Tuning an antibody against dephospho-CoA kinase

The starting design was an antibody Fv that sat on a patch of helix, loop and strand on dephospho-CoA kinase from a Flavobacteriales bacterium. Its heavy-chain loops made most of the contacts, with the light chain alongside. Every structure and outcome here was computed, and none was measured.

Target sequence: MHIVGITGGIGSGKSTICKVFEHLGIPVFNADERGKFLLQDSKEVRERVKSMFGDAAYDAKGILDPKYLANVVFKDQEKLKQLNEIIHPAVRKDFLAWKENLKAVPYLIKEAAILIESGSNKDCNTIIVVSADEELRISRVVERDKVKVEQVKSRVEQQLNEKEREGYADYIIDNNGKNLLLPQILKIHEDLISKAGKRS

Starting design: VH: EVQLEESGGGLVTPGGSLRLSCAASGYSISDGFNSWVRQTPEKRLEWVAFIRSPSSYTSYPDTVKGRFTISRDDAKNTLYLQMSSLQSEDTAMYYCTRGKRFAPKYWGRGTTLTVSS VL: QAVVTQESALTTSPGETVTLTCRSSTGAVTDGNFPNWVQEKPDHLFTGLIGATSRRFAGVPVRFSGSLIGGKAALTITGAQTEDEAIYFCALAIGDGLVFGGGTKLTVL

Computed backbone of the complex, before any changes:
Amino acid sequence: MHIVGITGGIGSGKSTICKVFEHLGIPVFNADERGKFLLQDSKEVRERVKSMFGDAAYDAKGILDPKYLANVVFKDQEKLKQLNEIIHPAVRKDFLAWKENLKAVPYLIKEAAILIESGSNKDCNTIIVVSADEELRISRVVERDKVKVEQVKSRVEQQLNEKEREGYADYIIDNNGKNLLLPQILKIHEDLISKAGKRS
Amino acid sequence: EVQLEESGGGLVTPGGSLRLSCAASGYSISDGFNSWVRQTPEKRLEWVAFIRSPSSYTSYPDTVKGRFTISRDDAKNTLYLQMSSLQSEDTAMYYCTRGKRFAPKYWGRGTTLTVSS
Amino acid sequence: QAVVTQESALTTSPGETVTLTCRSSTGAVTDGNFPNWVQEKPDHLFTGLIGATSRRFAGVPVRFSGSLIGGKAALTITGAQTEDEAIYFCALAIGDGLVFGGGTKLTVL
Repeated sequence: MHIVGITGGIGSGKSTICKVFEHLGIPVFNADERGKFLLQDSKEVRERVKSMFGDAAYDAKGILDPKYLANVVFKDQEKLKQLNEIIHPAVRKDFLAWKENLKAVPYLIKEAAILIESGSNKDCNTIIVVSADEELRISRVVERDKVKVEQVKSRVEQQLNEKEREGYADYIIDNNGKNLLLPQILKIHEDLISKAGKRS
Repeated sequence: EVQLEESGGGLVTPGGSLRLSCAASGYSISDGFNSWVRQTPEKRLEWVAFIRSPSSYTSYPDTVKGRFTISRDDAKNTLYLQMSSLQSEDTAMYYCTRGKRFAPKYWGRGTTLTVSS
Repeated sequence: QAVVTQESALTTSPGETVTLTCRSSTGAVTDGNFPNWVQEKPDHLFTGLIGATSRRFAGVPVRFSGSLIGGKAALTITGAQTEDEAIYFCALAIGDGLVFGGGTKLTVL
């Protein structure tokens, strides 16, 4: 199975691009959404989170309290590492099960904001980086989330910079508003389809 | 199969100009990363030009900046290297490459540029 | 004016494990230098083997592996074969560019 990773900096527009690939018939696994889902819905994950961080992580109805977890791991790198050690293997297991249930497809997409930073890129045969200028990405997030520029800049500084992401990429999709997205996506799609046809 | 075929090399006098071509097949030149790398008579490899597609971001080392220009023609699936103000130090075998930004995977067989009076 | 340094020549035998190294004059080699390895066989036949420290390109035999060892990039050939006799170049991302080493001639006797 040919695994394509898609990533990009905050505000790059990677989710929009993944939706276009879905419309082309390509299955997309969103690791960030699945992580949130597993924290809420997986009995195994819930029990491990309660065991490690306390029953207060979930309310009386079993609904996740994200503020509680944020406070528990805040300023505590060891507890953050422990939480990630629960979440990341669960997401990996979920991905493998999701992949096993796929019909014959030419390739699949793993969408992740921290694809490279988490090491999840190592499972990918191809990496697509969605690129936009830092200034543009910041303004997009400010408008979308109604937050201050300084808050967005702080988040940008915690991620790999554009040069670092580019070094891992096989393809770049330019989302600066100067080039149409669909032609770029279609050309990459054609390349990936052609390679899959030669392998089968 | 990815294939790259360079052409346009030859003999030029110092100060002259020449354009190298690289016909690409098996992939689209309009996406991804392409570069030119040269091998000097001393057998040293030197990166000389880089283009990221589709944004057309380009980059050059100081040794050729302002004298060399990388470009592409999407309709012909062809990469170019326009060279001007050529000097004896530019004598080399020139290779077109395709791969990651910092890791060329596919190389052509090269085309020779000789700069001599 | 960064210099990337490799062994000029190494000799090994079929079945042996050999490691080539790649050092930078600018400091310890890290993943941020995107160490990569290229093989040159006779008549100017160049092929990329490994990028981003350890990522084998498709079609490259599994006996080739990349790593960081002691502040250097390393290419290890586990179970060398006679067809592996070639010149091996490493390259490192330094600044906005790519800087190649002088190449290591590997002889397999």

Numbering runs sequentially along each chain. Antibody residues are labelled heavy or light, and unlabelled residues belong to the target. At the outset, the heavy chain covered the stretch from Glu166 to Ile172 and reached toward Gln184 and Asp191, while light Phe34 rested on Glu164, Gly167 and Tyr168. Each variant was built on the best design so far, called the parent sequence.

The variant heavy S30A + heavy S53I + light D96N changed residues that only grazed Lys187, Ile172 and Lys163, respectively. Binding was evaluated, and the mutations were predicted to hurt it badly. No reliable pose emerged, and such faint original contacts do not explain why.

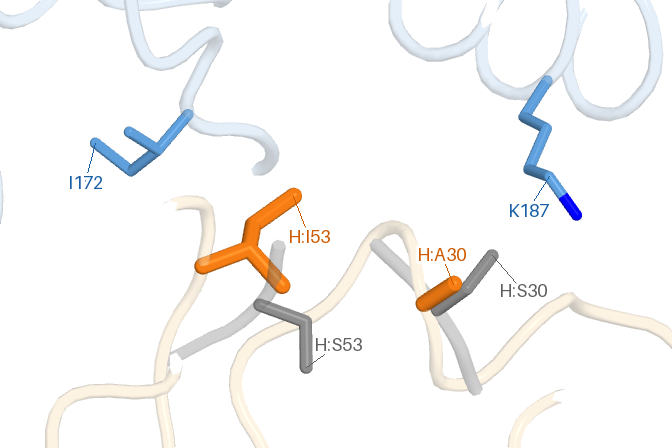
Heavy S53I and S30A laid onto the parent's pose near Ile172 and Lys187, with old side chains gray, new ones orange and target residues blue. These views use one predicted model apiece and draw its polar contacts as dashes; the text goes by what most predictions agree on, which may be fewer bonds.

Heavy K100T replaced a CDR-H3 lysine that formed a salt bridge with Asp170 and a hydrogen bond to the Tyr168 backbone. Following this mutation, predicted binding was enhanced, and the variant became the parent sequence. The threonine bonded to the Gly167 backbone and nestled against Ala169, while heavy Arg52 and Ser55 gained hydrogen bonds to Ser131 and Asp174. A compact polar side chain probably fitted here well enough to outweigh the lost salt bridge.

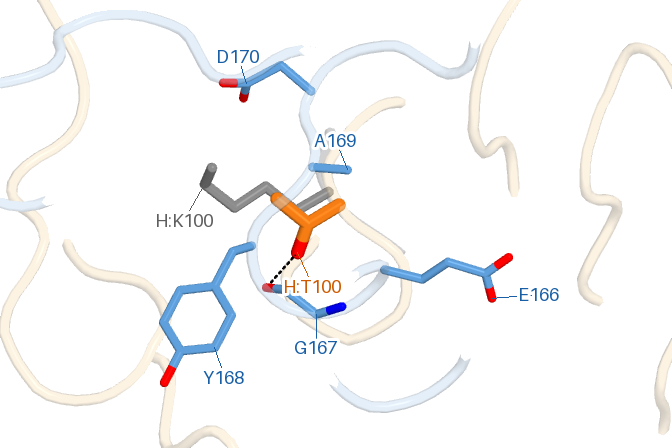
Heavy K100T beside target residues Glu166 to Asp170.

In heavy Y27F + S55V + R101I, the original tyrosine brushed Asp191, the serine bonded to Asp174, and the arginine lay against Lys163 and paired with Glu166. Introducing these mutations gave much looser predicted binding, with no dependable pose. Stripping polar groups from a surface this acidic may have been the cost.

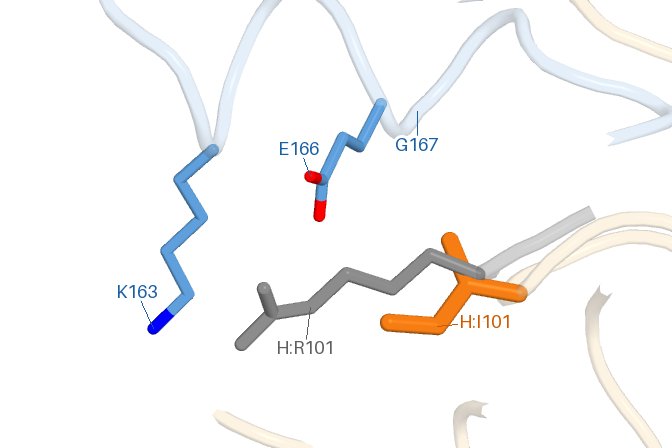
Heavy R101I with Lys163, Glu166 and Gly167.

Next came heavy D31N + Y57D. The aspartate in CDR-H1 touched Tyr171 and Ile188 and shared a backbone hydrogen bond with Ile172, but sat near the like-charged Asp191. The tyrosine had no lasting contact. The computed outcome was an improvement, and both mutations were carried forward. Heavy Asn31 bonded to the Ile172 backbone and leaned on Gln184 and Ile188, while heavy Asp57 stayed clear of the target. Relief of charge repulsion is a plausible reason, though neither mutation was tested alone.

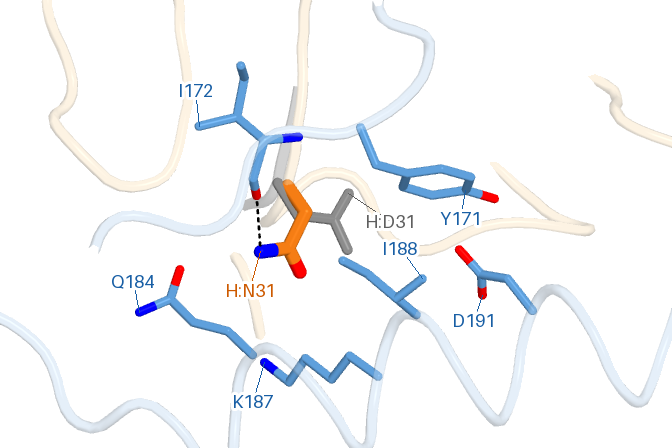
Heavy D31N among Tyr171, Ile172, Gln184, Ile188 and Asp191.

Heavy G32A + R101N altered a glycine that skimmed Asp170, Tyr171 and Ile172, and the arginine paired with Glu166. In the prediction, this variant fell far short of the parent sequence. Both new residues made only glancing contact, and the salt bridge and backbone bond from heavy position 101 to Glu166 disappeared. That loss, crowding by the alanine, or both could be responsible.

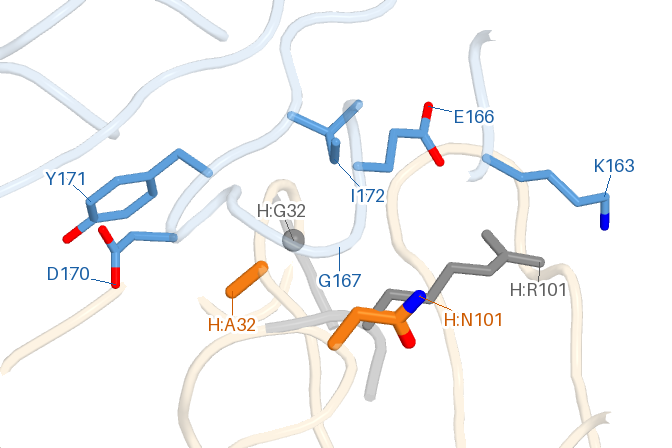
Heavy R101N and G32A near Lys163, Glu166, Asp170 and Ile172.

Heavy G32Y changed that same lightly touching glycine by itself. It seemed to leave predicted affinity far lower. The tyrosine hydrogen-bonded to Tyr171 and Asp191, but heavy Ser28 lost its bond to Asp191 and heavy Arg98 its bond to the Asp170 backbone. A side chain here probably pushed its neighbors out of place, despite making contacts of its own.

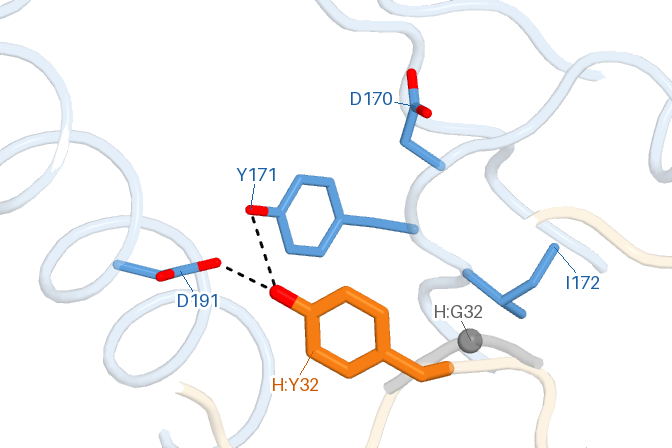
Heavy G32Y with Asp170, Tyr171, Ile172 and Asp191.

Heavy N31D + heavy T100K + light N33H restored two starting residues, replacing those bonded to the Ile172 and Gly167 backbones, and changed a light-chain asparagine with no stable contact. When evaluated, the combination hurt predicted binding. The lysine regained its salt bridge to Asp170, but both backbone bonds were lost and the histidine found no partner. This fitted the earlier preference for neutral residues at the two heavy positions.

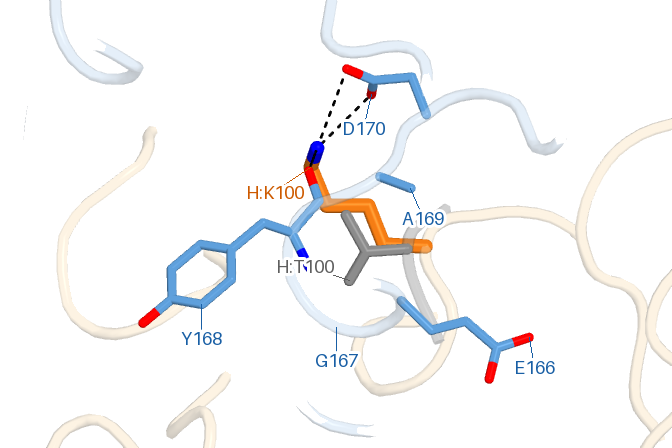
Heavy T100K beside target residues Glu166 to Asp170.

Heavy Y27N + G32D + R101W replaced the tyrosine near Asp191, the glycine near Asp170 and the arginine on Glu166. Following these mutations, modelled binding was sharply reduced, and the pose became uncertain. Placing an acid near Asp170 while removing a partner of Glu166 probably worked against the target's charge.

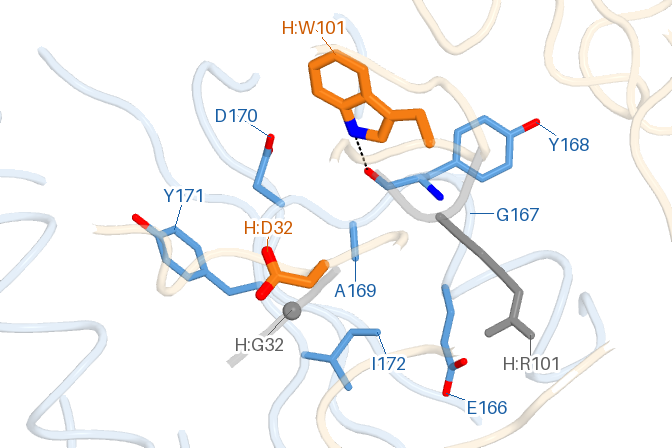
Heavy R101W and G32D along target residues Glu166 to Ile172.

In heavy S28T + F102Y + K105E, the serine had touched Lys187 and bonded to Asp191 through its backbone, the phenylalanine had rested on Gly167, and the lysine had no regular contact. Introducing them gave tighter predicted binding, and all three entered the parent sequence. The threonine added packing against Asp191, the tyrosine stayed on Gly167, and heavy Asn31 gained a hydrogen bond to Gln184. A snugger CDR-H1 may have offset the new glutamate's unfavorable proximity to Asp170, but the credit cannot be divided.

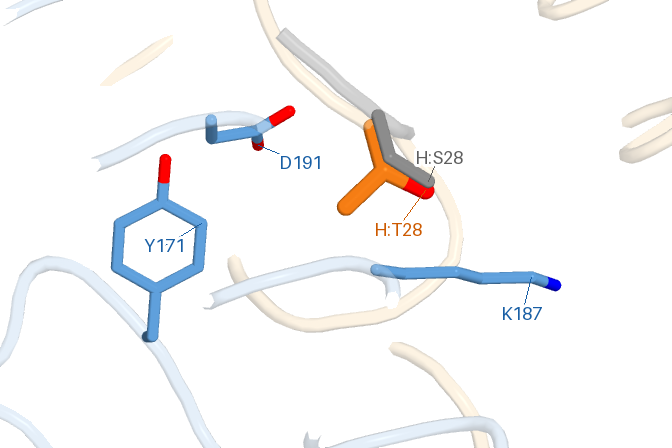
Heavy S28T with Tyr171, Lys187 and Asp191.

Another variant combined heavy F33Y + heavy E105T + light F34Y. The heavy phenylalanine lay on Glu166, Ala169 and Ile172, the glutamate sat near Asp170, and the light phenylalanine covered Glu164, Gly167 and Tyr168. The predicted outcome was a decline. The new tyrosines bonded to Glu166 and the Glu164 backbone, and the threonine had no steady contact. However, heavy Tyr33 left Ala169, and bonds from heavy Asn31, Arg52 and Arg101 were lost. The added hydroxyls may have disturbed a close fit.

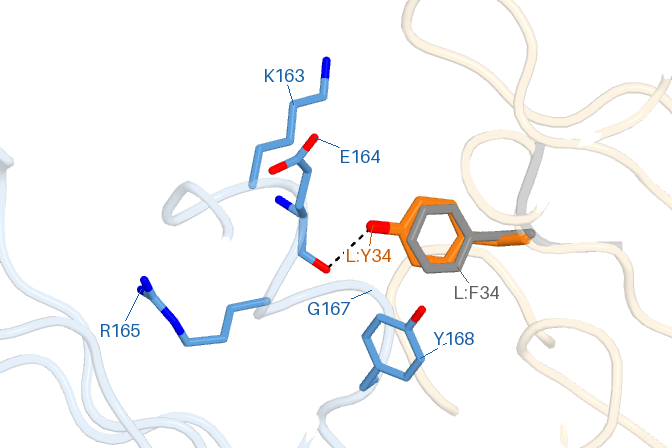
Light F34Y near Glu164, Gly167 and Tyr168.

Heavy G99S added a small side chain to a CDR-H3 glycine that just reached Ala169 and Asp170. This variant was predicted to underperform the parent sequence. The serine only brushed Ala169, and the contacts offer little explanation. The loop may need glycine's backbone freedom.

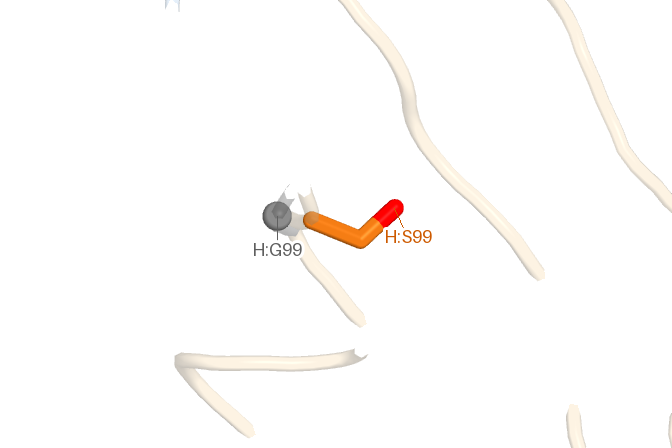
Heavy G99S, with no target residue close enough to be drawn.

Heavy T100G removed the side chain from the residue that bonded to Gly167 and touched Ala169. Predicted affinity appeared to end up lower. The glycine hardly met Ala169, the bond to Gly167 vanished, and heavy Arg101 lost its backbone bond to Glu166. With lysine also less favored, threonine seemed the right size to brace this loop.

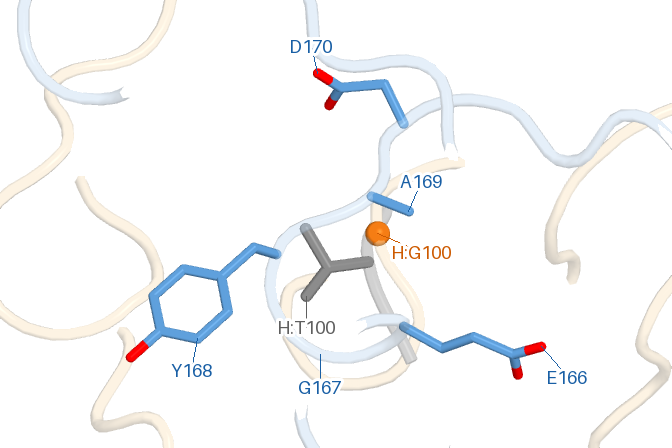
Heavy T100G beside target residues Glu166 to Asp170.

Heavy F33L + Y102L replaced the ring on Glu166, Ala169 and Ile172 and the ring on Gly167. On evaluation, the pair hurt computed binding. Heavy Leu33 shifted to Asp170 and Ile172, heavy Leu102 scarcely reached Gly167, and heavy Asn31 lost its bonds to Ile172 and Gln184. Flat rings probably cover this exposed stretch of backbone better than branched side chains do.

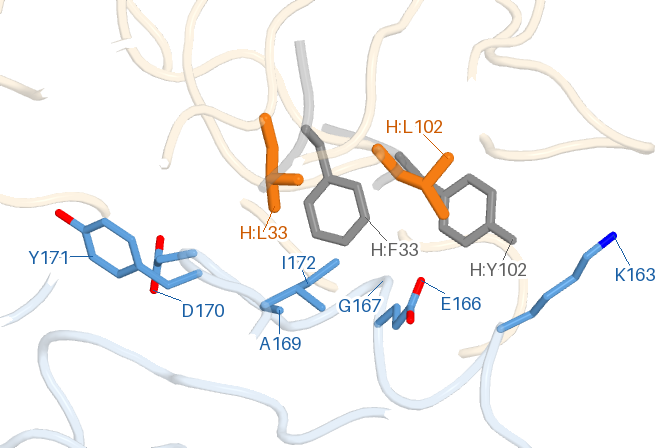
Heavy F33L and Y102L near Glu166, Gly167, Ala169, Asp170 and Ile172.

Heavy S53N changed a CDR-H2 serine in faint contact with Ile172. Following it, predicted binding was essentially unaltered, and the parent sequence was kept. The asparagine made equally little contact. Heavy Pro54 picked up Asn179 while heavy Arg52 lost its salt bridge to Asp174, perhaps an even trade.

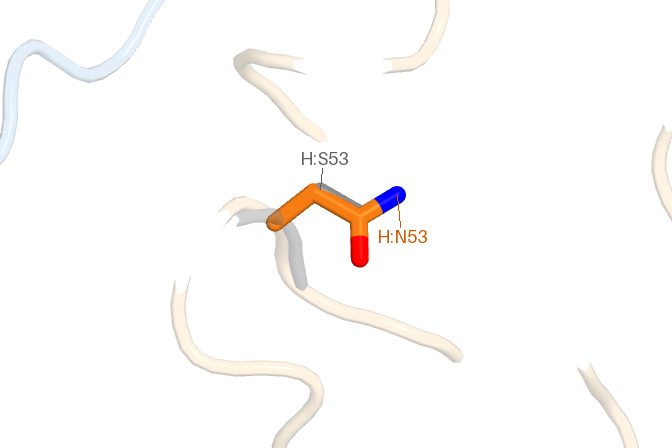
Heavy S53N, with no target residue near enough to be shown.

Heavy R101Y + light F34Y exchanged the arginine on Glu166 and the ring over Glu164, Gly167 and Tyr168. Introducing them gave looser modelled binding. Light Tyr34 again bonded to the Glu164 backbone, but heavy Tyr101 only skimmed the surface, and heavy Thr100 lost its bond to Gly167. The new hydrogen bond apparently could not make up for weaker anchoring of CDR-H3.

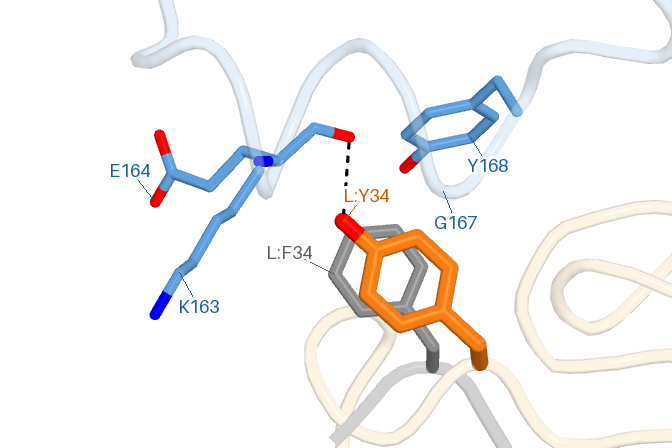
Light F34Y with Lys163, Glu164, Gly167 and Tyr168.

Heavy Y27D + R52E + R101V changed a tyrosine grazing Tyr171 and Asp191, along with both arginines paired with Glu166. Heavy Arg52 also held Ser131 and Asp174. The predicted outcome was a steep decline, without a trustworthy pose. Removing positive charges and adding negative ones probably turned attraction to this acidic patch into repulsion.

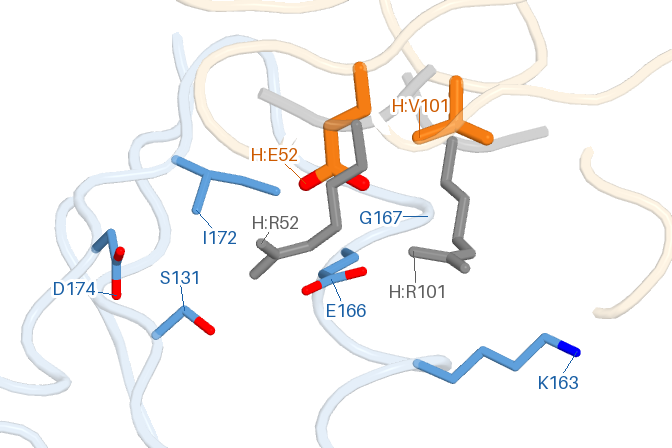
Heavy R52E and R101V near Ser131, Lys163, Glu166 and Asp174.

Heavy P54T + heavy G99M + light A52V altered a proline resting on Asp174, the glycine near Ala169 and Asp170, and an alanine against Tyr168. This variant was predicted to bind far more weakly than the parent sequence. The threonine moved to Ile172, the methionine found no steady contact, the valine remained on Tyr168, and heavy Asn31 lost its hold on Ile172 and Gln184. Added bulk or altered loop shapes may have shifted the antibody.

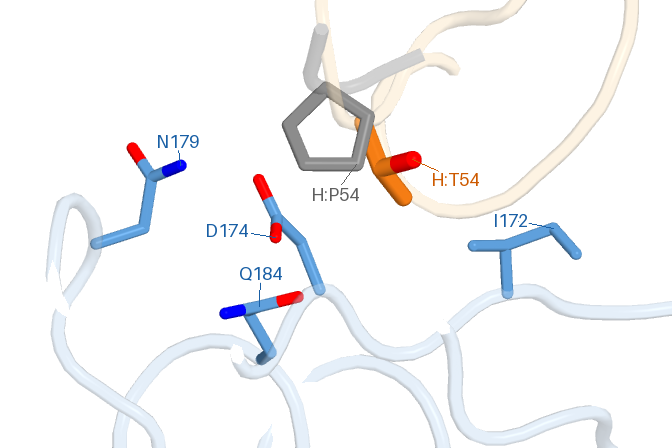
Heavy P54T with Ile172, Asp174, Asn179 and Gln184.

The best design overall carried heavy S28T + D31N + Y57D + K100T + F102Y + K105E, with the light chain unchanged. It was predicted to bind far better than the starting design, and its interface was modelled with confidence.

Final design: VH: EVQLEESGGGLVTPGGSLRLSCAASGYTISNGFNSWVRQTPEKRLEWVAFIRSPSSDTSYPDTVKGRFTISRDDAKNTLYLQMSSLQSEDTAMYYCTRGTRYAPEYWGRGTTLTVSS VL: QAVVTQESALTTSPGETVTLTCRSSTGAVTDGNFPNWVQEKPDHLFTGLIGATSRRFAGVPVRFSGSLIGGKAALTITGAQTEDEAIYFCALAIGDGLVFGGGTKLTVL

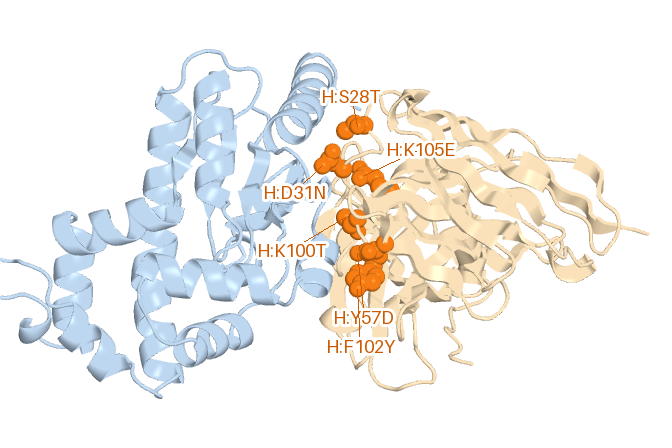
The whole final complex, with the target pale blue, the antibody pale orange and side chains that differ from the start as orange spheres.

For this target, the predictions favor a binder that pairs with the acidic side chains and closely follows the backbone from Glu166 to Ile172. Heavy Arg52 and Arg101 supplied the positive charge for Glu166, with heavy Arg52 also reaching Asp174, although neither was mutated alone. Compact, neutral polar residues suited the backbone: heavy Thr100 at Gly167 and heavy Asn31 at Ile172. Heavy Thr28 met the helix bearing Lys187 and Asp191, and the rings of heavy Phe33, heavy Tyr102 and light Phe34 covered the surface around Gly167.

The predictions argue against replacing the glycines at heavy positions 32 and 99, against lysine or glycine at heavy position 100, and against combinations that remove the arginines or rings. A new hydrogen bond or salt bridge was not enough on its own, as several variants gained one while losing established contacts and fared worse.